# Side-chain swaps in a minibinder against a YkgJ family protein

The target is a YkgJ family cysteine cluster protein from a Candidatus Bathyarchaeota archaeon.

Target sequence: MAVRRIIRLLRFKVEFNYPKSVRFRCVKCGLCCGDTKTKTRHIILLKSEADQISKTMLQPISQFAAKIEGREPYIYEMRKRENGKCVYLENNRCNIYKNRPLICRFYPFELSSYGGKYSFQFTEECSGINKGRILRETYFRKIYNLALAKYRRITESSRRI

Starting binder: QDYMKSVNYQLEVEISFGDKTLYAQVLVALDENGLYDVLVDALDENGNYIEDFEDIAELLKTRKEAREFIEKKFDEVEELLKKQ

Here is the predicted structure of the unmutated complex.
């Protein structure tokens, strides 16, 4: 039975700016996974992200996250241990690494929007900045596409969040 | 810090076997030095990315190399489709 291919040109509707020459490699320092001396970390979750973690870890959402308001489409926030670190961080390793929320997958980057233009920003607090290879456009497109897939229903119809 | 504007578009290829369908998404980026970066991903019939399929080839010197990488990845989508 023959395989058929149908080619469609799908144009990206959203362009973004990204840092030309930033180096980054995760060095497993754990800074992204909780509070630091100077900052409170808020790991906010989409409903779909909380559902996926719940399914994978076989834990109800209330066990690992609290419901929040005012940050839609994010409606949950990851719980922290008494030491201010994410409940899923153990020995500087994330127990849900393959199912990390977008905010964790983006770290140390975040995507900002001004006047309908998107730009990747990053924090130099991450010990992995200035390590590893220069990140190329494919890196930023990869994490942007992941976010787009999670937002596609809400983002396509949303007026403002 | 210098910033670059993303300027690329994406191809989507529908690949069918019987009544089963998967999609491949291809980004081709050409950098300021004339080198190609290619990202290929796969999606199921509902538009969800297939876990662990994504592949990237960077700093390819020619369009032919980029095309060969893409065709290799399309063959992998076809293999997934046949195994469903």
């Amino acid at each position: 039975m023959a395989v058929r291919r149908i080619i469609r040109l799908l144009r990206f509707k959203v362009e973004f700016n990204y840092p030309k020459s930033v180096r980054f490699r995760c060095v497993k320092c754990g800074l992204c996974c909780g509070d630091t001396k100077t900052k409170t970390r808020h790991i906010i979750l989409l409903k779909s992200e909380a559902d996926q973690i719940s399914k994978t870890m076989l834990q109800p959402i209330s066990q690992f996250a609290a419901k929040i308001e005012g940050r839609e489409p994010y409606i949950y926030e990851m719980r922290k241990r008494e030491n201010g670190k994410c409940v899923y961080l153990e020995n500087n390793r994330c127990n849900i690494y393959k199912n990390r929320p977008l905010i964790c997958r983006f770290y140390p980057f975040e995507l900002s929007s001004y006047g309908g233009k998107y730009s990747f920003q990053f924090t130099e607090e991450c010990s992995g900045i200035n390590k590893g290879r220069i990140l190329r456009e494919t890196y930023f497109r990869k994490i942007y596409n992941l976010a787009l897939a999670k937002y596609r229903r809400i983002t396509e119809s949303s007026r403002r969040i | 810090q210098d910033y670059m504007k993303s300027v690329n578009y994406q191809l989507e290829v529908e690949i069918s076997f019987g009544d089963k369908t998967l999609y491949a998404q291809v980004l081709v980026a050409l950098d300021e030095n004339g080198l190609y970066d290619v990202l290929v991903d796969a999606l199921d019939e509902n538009g969800n990315y297939i876990e662990d399929f994504e592949d990237i080839a960077e700093l390819l010197k020619t369009r032919k190399e980029a095309r060969e990488f893409i065709e290799k990845k399309f063959d992998e989508v076809e293999e997934l489709l046949k195994k469903q």

All structures and outcomes here are computed predictions, untested by experiment.

## Trial 1: phenylalanine in place of Tyr9

With this swap in the binder's first strand, predicted affinity is higher. Tyrosine lies against the target's Leu9 and Arg11, whereas phenylalanine keeps only the leucine, a neighbor that may suit a ring without a hydroxyl. Elsewhere, binder Leu27 and Tyr49 gain contact with target Lys142. The swap is carried forward.

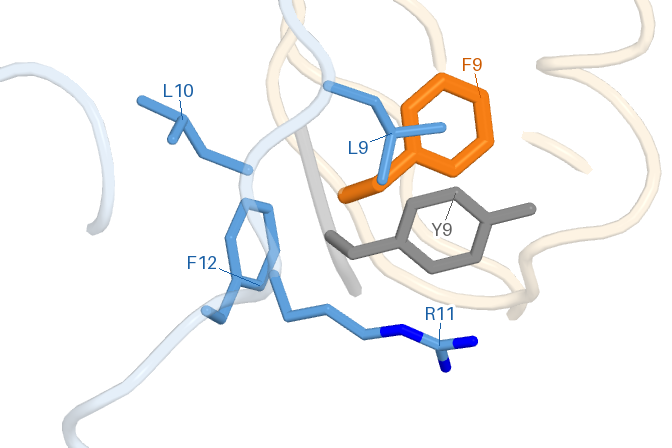
Phenylalanine in place of binder Tyr9 near target Leu9 and Arg11, with the old side chain gray, the new one orange and target residues blue. Each close-up shows one of several predicted models, with close polar atoms joined by dashes; the description keeps to bonds found in a majority of the models.

## Trial 2: glutamine in place of Glu12, histidine in place of Asp37, leucine in place of Glu51

Computed binding goes down sharply. Gln12 keeps the first strand's backbone hydrogen bond to target Arg8 and adds another hydrogen bond. However, His37 in the third strand loses the salt bridge to target Arg136, and Leu51 in a loop loses the one to target Lys98. Removing acids that face basic residues is a plausible cause.

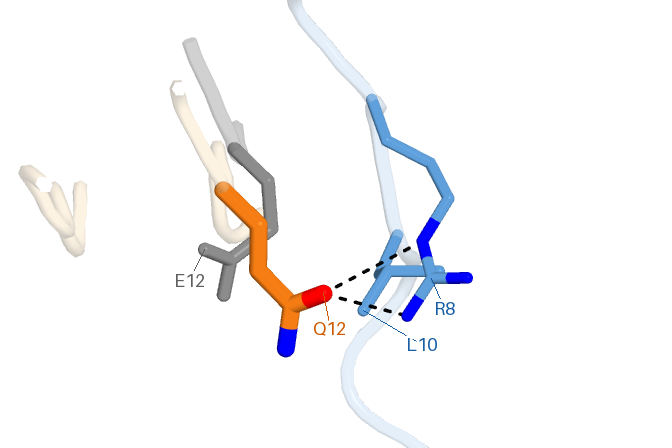
Glutamine in place of binder Glu12, with target Arg8 and Leu10.

## Trial 3: alanine in place of Ser6, tyrosine in place of Phe9

This pair is far inferior by the score. In the binder's N-terminal loop, Ser6 only grazes the target, while Ala6 meets target Phe16, Tyr18 and Glu137. Tyr9 still touches target Leu9, but it undoes the earlier gain, which may explain part of the loss.

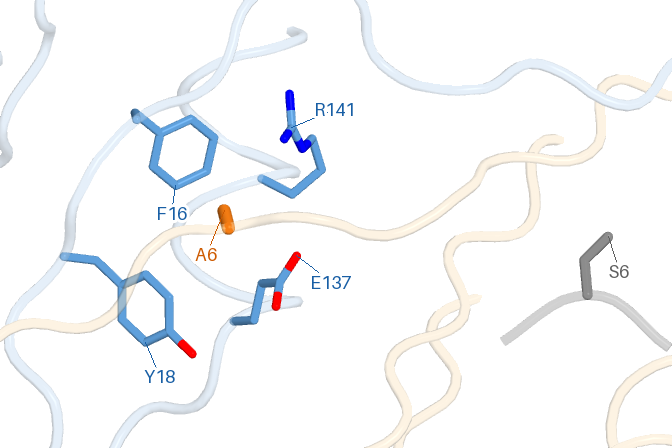
Alanine in place of binder Ser6, with the old binder overlaid on the new pose, near target Phe16, Tyr18 and Glu137.

## Trial 4: histidine in place of Glu14, isoleucine in place of Leu27

The predicted effect is positive, and both swaps enter the best design so far. His14 keeps the backbone hydrogen bond to target Ile6 but gives up the side-chain contact. Ile27, in the second strand, touches the same target residues as leucine: Phe12, Thr138, Arg141 and Lys142. Its branched shape may favor the strand, but neither swap is tested alone.

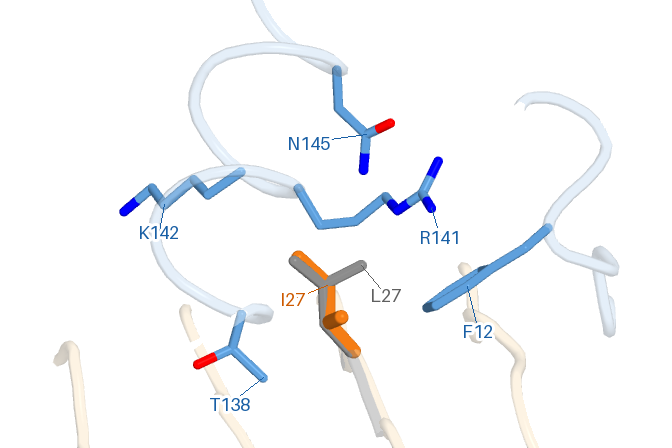
Isoleucine in place of binder Leu27, with target Phe12, Thr138, Arg141 and Lys142.

## Trial 5: methionine in place of Glu12, aspartate in place of Ser16, glutamate in place of Asp41

Predicted affinity is much lower. Met12 cannot form the salt bridge that Glu12 now makes with target Arg8. The longer Glu41, in the third strand, trades a salt bridge with target Lys142 for a hydrogen bond to target Asn145. Asp16 keeps its backbone bond to target Arg4. The binder also shifts, so the damage may extend beyond the lost charge pairs.

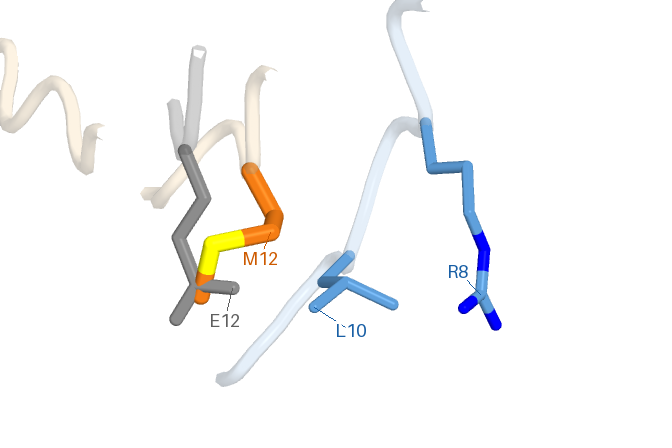
Methionine in place of binder Glu12, with target Arg8 and Leu10.

## Trial 6: tyrosine in place of Phe9, lysine in place of Arg67, leucine in place of Phe74

Together these send computed binding far down. Tyr9 regains target Arg11, as in the starting design. In the binder's helix, position 67 has no lasting target contact either way, and Leu74 still meets target Arg5. The restored hydroxyl and the loss of a broad ring beside that arginine could both contribute.

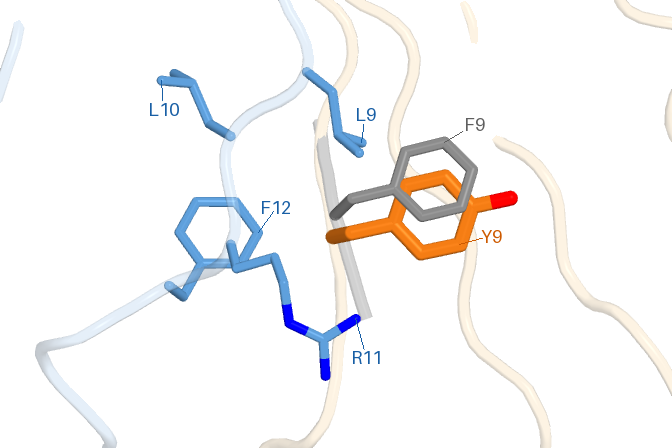
Tyrosine in place of binder Phe9, with target Leu9 and Arg11.

## Trial 7: glutamate in place of His14, phenylalanine in place of Tyr49, tyrosine in place of Phe53

The predicted effect is strongly negative. Glu14 retains the backbone bond to target Ile6. Among the loop residues, Phe49 settles against target Lys142 and Leu146, where tyrosine only brushed the leucine, and position 53 makes no stable target contact with either ring. These contacts do not explain the drop.

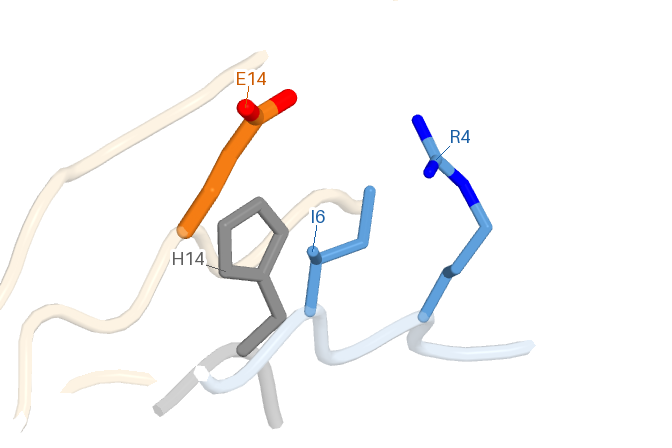
Glutamate in place of binder His14, with target Arg4 and Ile6.

## Trial 8: threonine in place of Asn8, histidine in place of Glu12

Predicted affinity ends up far lower. Thr8, just before the first strand, loses asparagine's contact with target Phe12. His12 preserves the backbone bond to target Arg8 but not the salt bridge, and the binder shifts. Again, a loss accompanies removal of this glutamate, though always alongside other swaps.

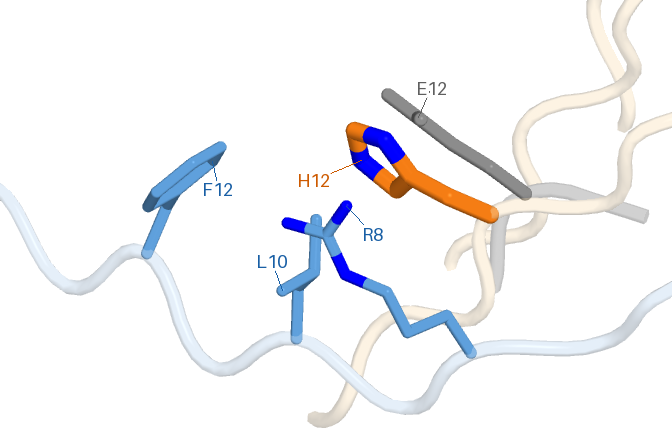
Histidine in place of binder Glu12, with target Arg8, Leu10 and Phe12.

## Trial 9: aspartate in place of Ser16

Computed binding goes down. Both residues make a backbone hydrogen bond to target Arg4, and the new acid gains no salt bridge. The binder shifts, and its Phe17 loses target Val3. Aspartate is generally a poor strand former, which may unsettle this end of the pairing.

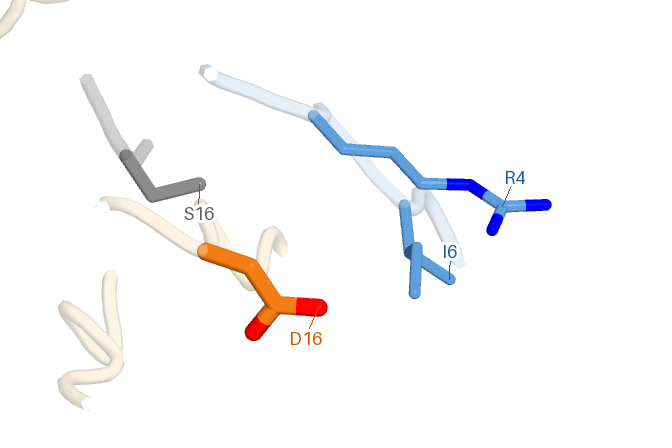
Aspartate in place of binder Ser16, with target Arg4 and Ile6.

## Trial 10: tyrosine in place of Asn8, alanine in place of Gly18, leucine in place of Ala29

By the score, this trio is much inferior. Tyr8 leaves target Phe12 for Lys13 and Arg141, Ala18 gains contact with target Met1, and Leu29 in the second strand stays against target Glu137. Binder Gln10 loses target Phe12 and its hydrogen bond to Asn145, suggesting that the added bulk disturbs this region.

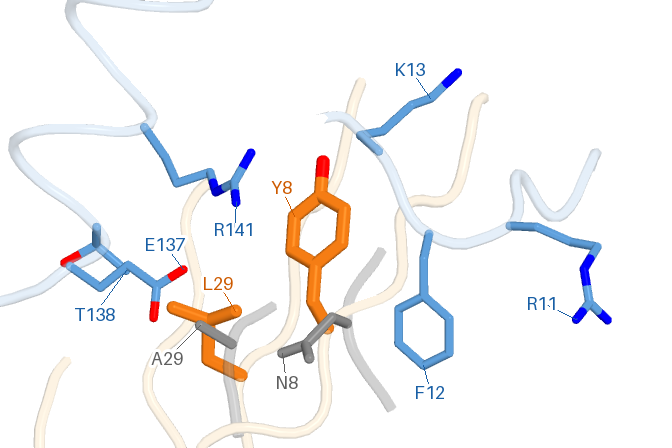
Tyrosine in place of binder Asn8 and leucine in place of Ala29, with target Phe12, Lys13, Glu137 and Arg141.

## Trial 11: phenylalanine in place of Tyr49

Predicted affinity is lower, even though phenylalanine makes fuller contact with target Lys142 and Leu146. The contacts offer no explanation. The hydroxyl may help this binder loop through interactions with water or with the binder itself.

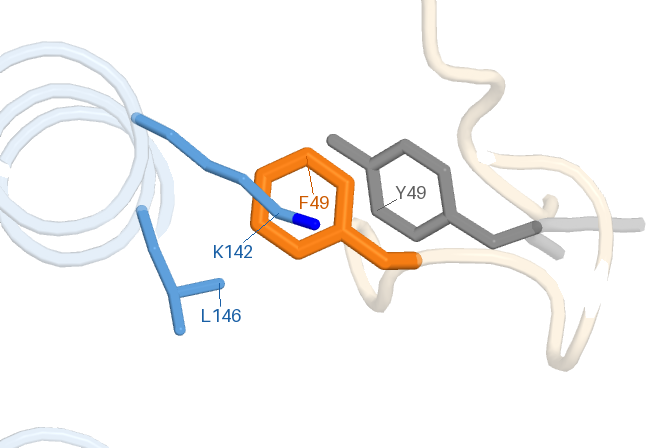
Phenylalanine in place of binder Tyr49, with target Lys142 and Leu146.

## Trial 12: phenylalanine in place of Lys82

This swap near the end of the binder's helix has a large negative predicted effect. The ring rests on target Val3, which lysine only skims, but binder Tyr3 and Leu11 lose target Ile7, and binder Asn8 loses target Phe12. The new hydrophobic contact seems to come at the expense of the fit elsewhere.

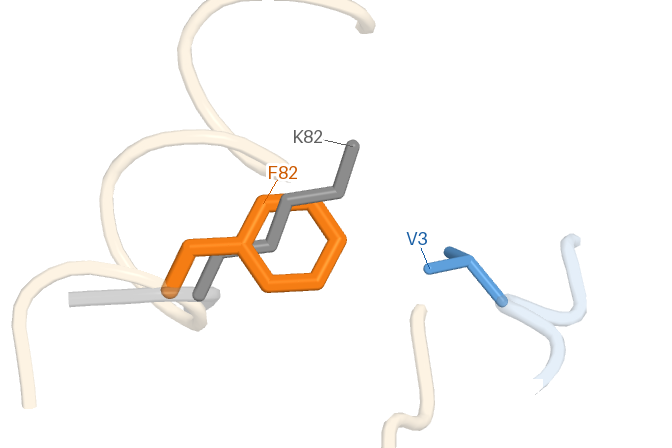
Phenylalanine in place of binder Lys82 beside target Val3, with the old binder overlaid on the new pose.

## Trial 13: glutamine in place of Glu58

Computed binding is essentially unchanged, and the swap is not kept. Glutamine, in the fourth strand, stays against target Arg136 but loses the salt bridge to target Arg133. That charge pair appears dispensable.

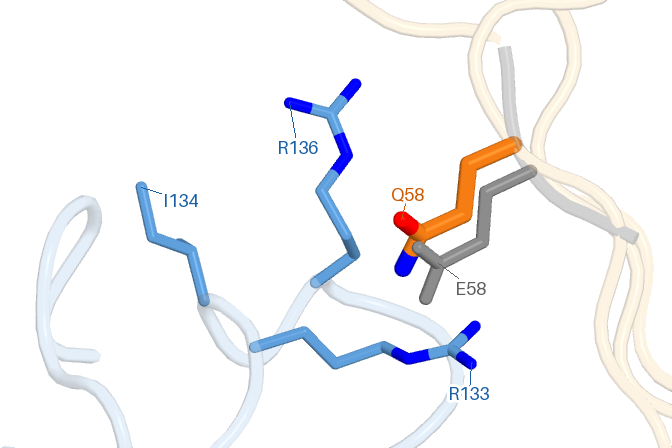
Glutamine in place of binder Glu58, with target Arg133 and Arg136.

## Trial 14: glutamate in place of His14, phenylalanine in place of Tyr49

Predicted affinity stays about level, so the best design so far stands. Glu14 adds side-chain contact with target Ile6, perhaps offsetting the cost of Phe49, which again meets target Lys142 and Leu146. Trial 7 differs only by Tyr53, which implicates that swap in its large loss, possibly through the binder's own fold.

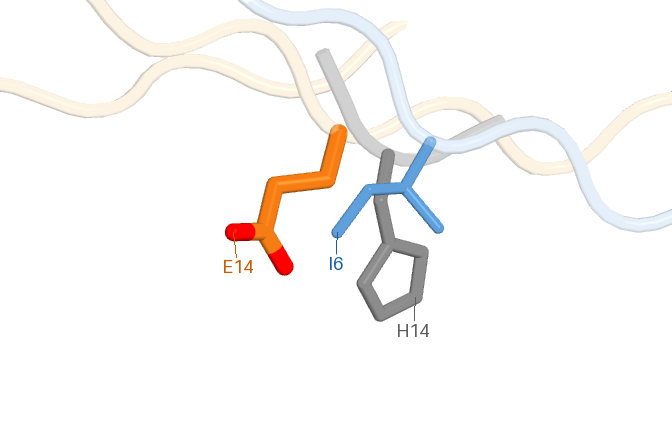
Glutamate in place of binder His14, with target Ile6.

## Trial 15: glutamate in place of Lys5, lysine in place of Ser6, glutamate in place of His14

Computed binding goes up, and all three swaps are carried forward. Glu5 reaches target Leu9, where lysine had no lasting contact, while Lys6 has no stable target partner. Glu14 again lies against target Ile6. Binder Asn8 gains a hydrogen bond to target Glu137, although binder Phe9 loses its firm contact with Leu9. The credit cannot be assigned to one swap.

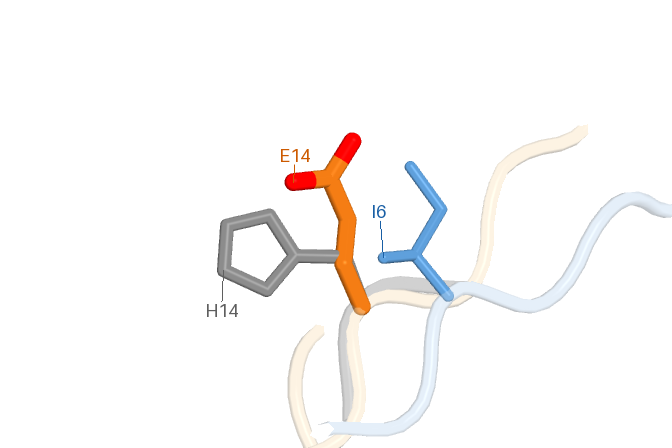
Glutamate in place of binder His14, beside target Ile6.

## Trial 16: glutamine in place of Leu11, arginine in place of Asp31

The result is far inferior by the score. Gln11 still touches target Ile7 and Leu9, but brings a polar amide to a hydrophobic patch. Arg31, in the second strand, replaces a salt bridge to target Arg136 with a nearby like charge. Either mismatch could be costly.

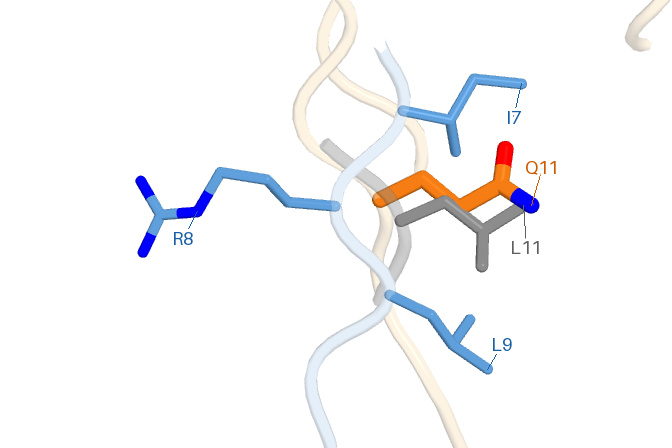
Glutamine in place of binder Leu11, with target Ile7, Arg8 and Leu9.

## Trial 17: leucine in place of Phe9, phenylalanine in place of Leu39, arginine in place of Glu51

Predicted affinity is considerably lower. The smaller side chain at binder position 9 loses the ring's glancing contacts, and Arg51 forfeits the salt bridge to target Lys98. Phe39, in the third strand, extends from target Thr138 to Tyr139 and Lys142, apparently without compensating.

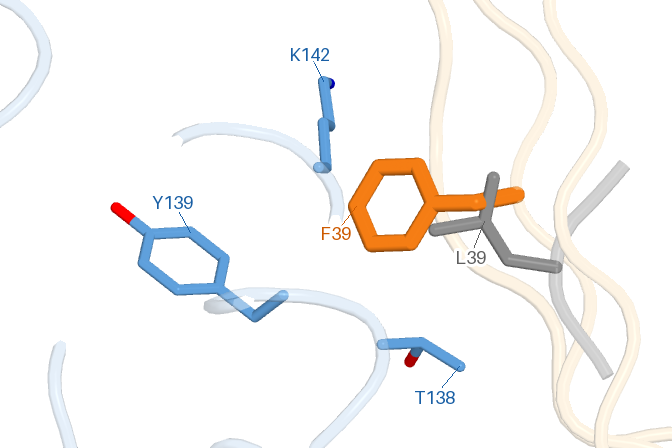
Phenylalanine in place of binder Leu39, with target Thr138, Tyr139 and Lys142.

## Trial 18: aspartate in place of Asn8, tryptophan in place of Gln10

The predicted effect is heavily negative. Asp8 loses the hydrogen bond to target Glu137, as might be expected between two acids. Trp10 keeps the backbone bond to target Leu10, but loses glutamine's contacts with target Phe12 and Arg141 and its hydrogen bond to Asn145. The original amides seem better suited to these polar partners.

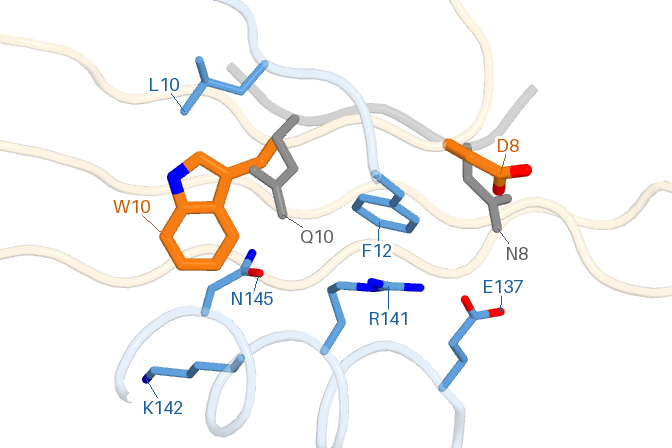
Tryptophan in place of binder Gln10 and aspartate in place of Asn8, with target Phe12, Glu137, Arg141 and Asn145.

## The best design and what the target favors

The best design comes from trial 15, with predicted affinity far higher than at the start. It carries Glu5, Lys6, Phe9 and Ile27, with position 14 back to glutamate.

Final binder: QDYMEKVNFQLEVEISFGDKTLYAQVIVALDENGLYDVLVDALDENGNYIEDFEDIAELLKTRKEAREFIEKKFDEVEELLKKQ

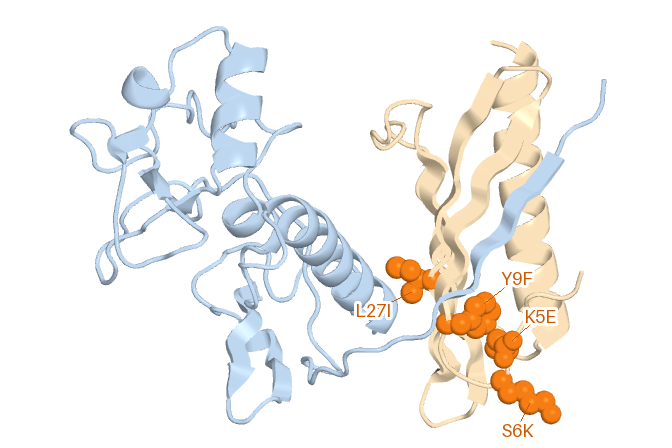
The final complex, with the target pale blue, the binder pale orange and side chains that differ from the start as orange spheres.

The predictions favor a binder strand whose positions 10, 12, 14 and 16 pair through the backbone with target Leu10, Arg8, Ile6 and Arg4. Hydrophobic Leu11 and Val13 cover target Ile7, Ile27 sits against target Phe12, and phenylalanine is preferred to tyrosine at binder position 9. The amides of binder Asn8 and Gln10 supply hydrogen bonds to target Glu137 and Asn145.

Around this core, the favored design sets acids against the target's basic residues: Glu12 against Arg8, Asp31 and Asp37 against Arg136, Asp41 and Glu54 against Lys142, Glu51 against Lys98, and the helix's Glu71, Asp75 and Glu78 against Arg5. Evidence for these comes from grouped swaps or from contacts alone, and binder Glu58 can lose its charge with little predicted effect.

The predictions argue against aspartate at binder position 16, phenylalanine at 82 or on its own at 49, and probably tyrosine at 53. More tentatively, they disfavor removing or reversing the paired acids and adding bulk around positions 8 and 10.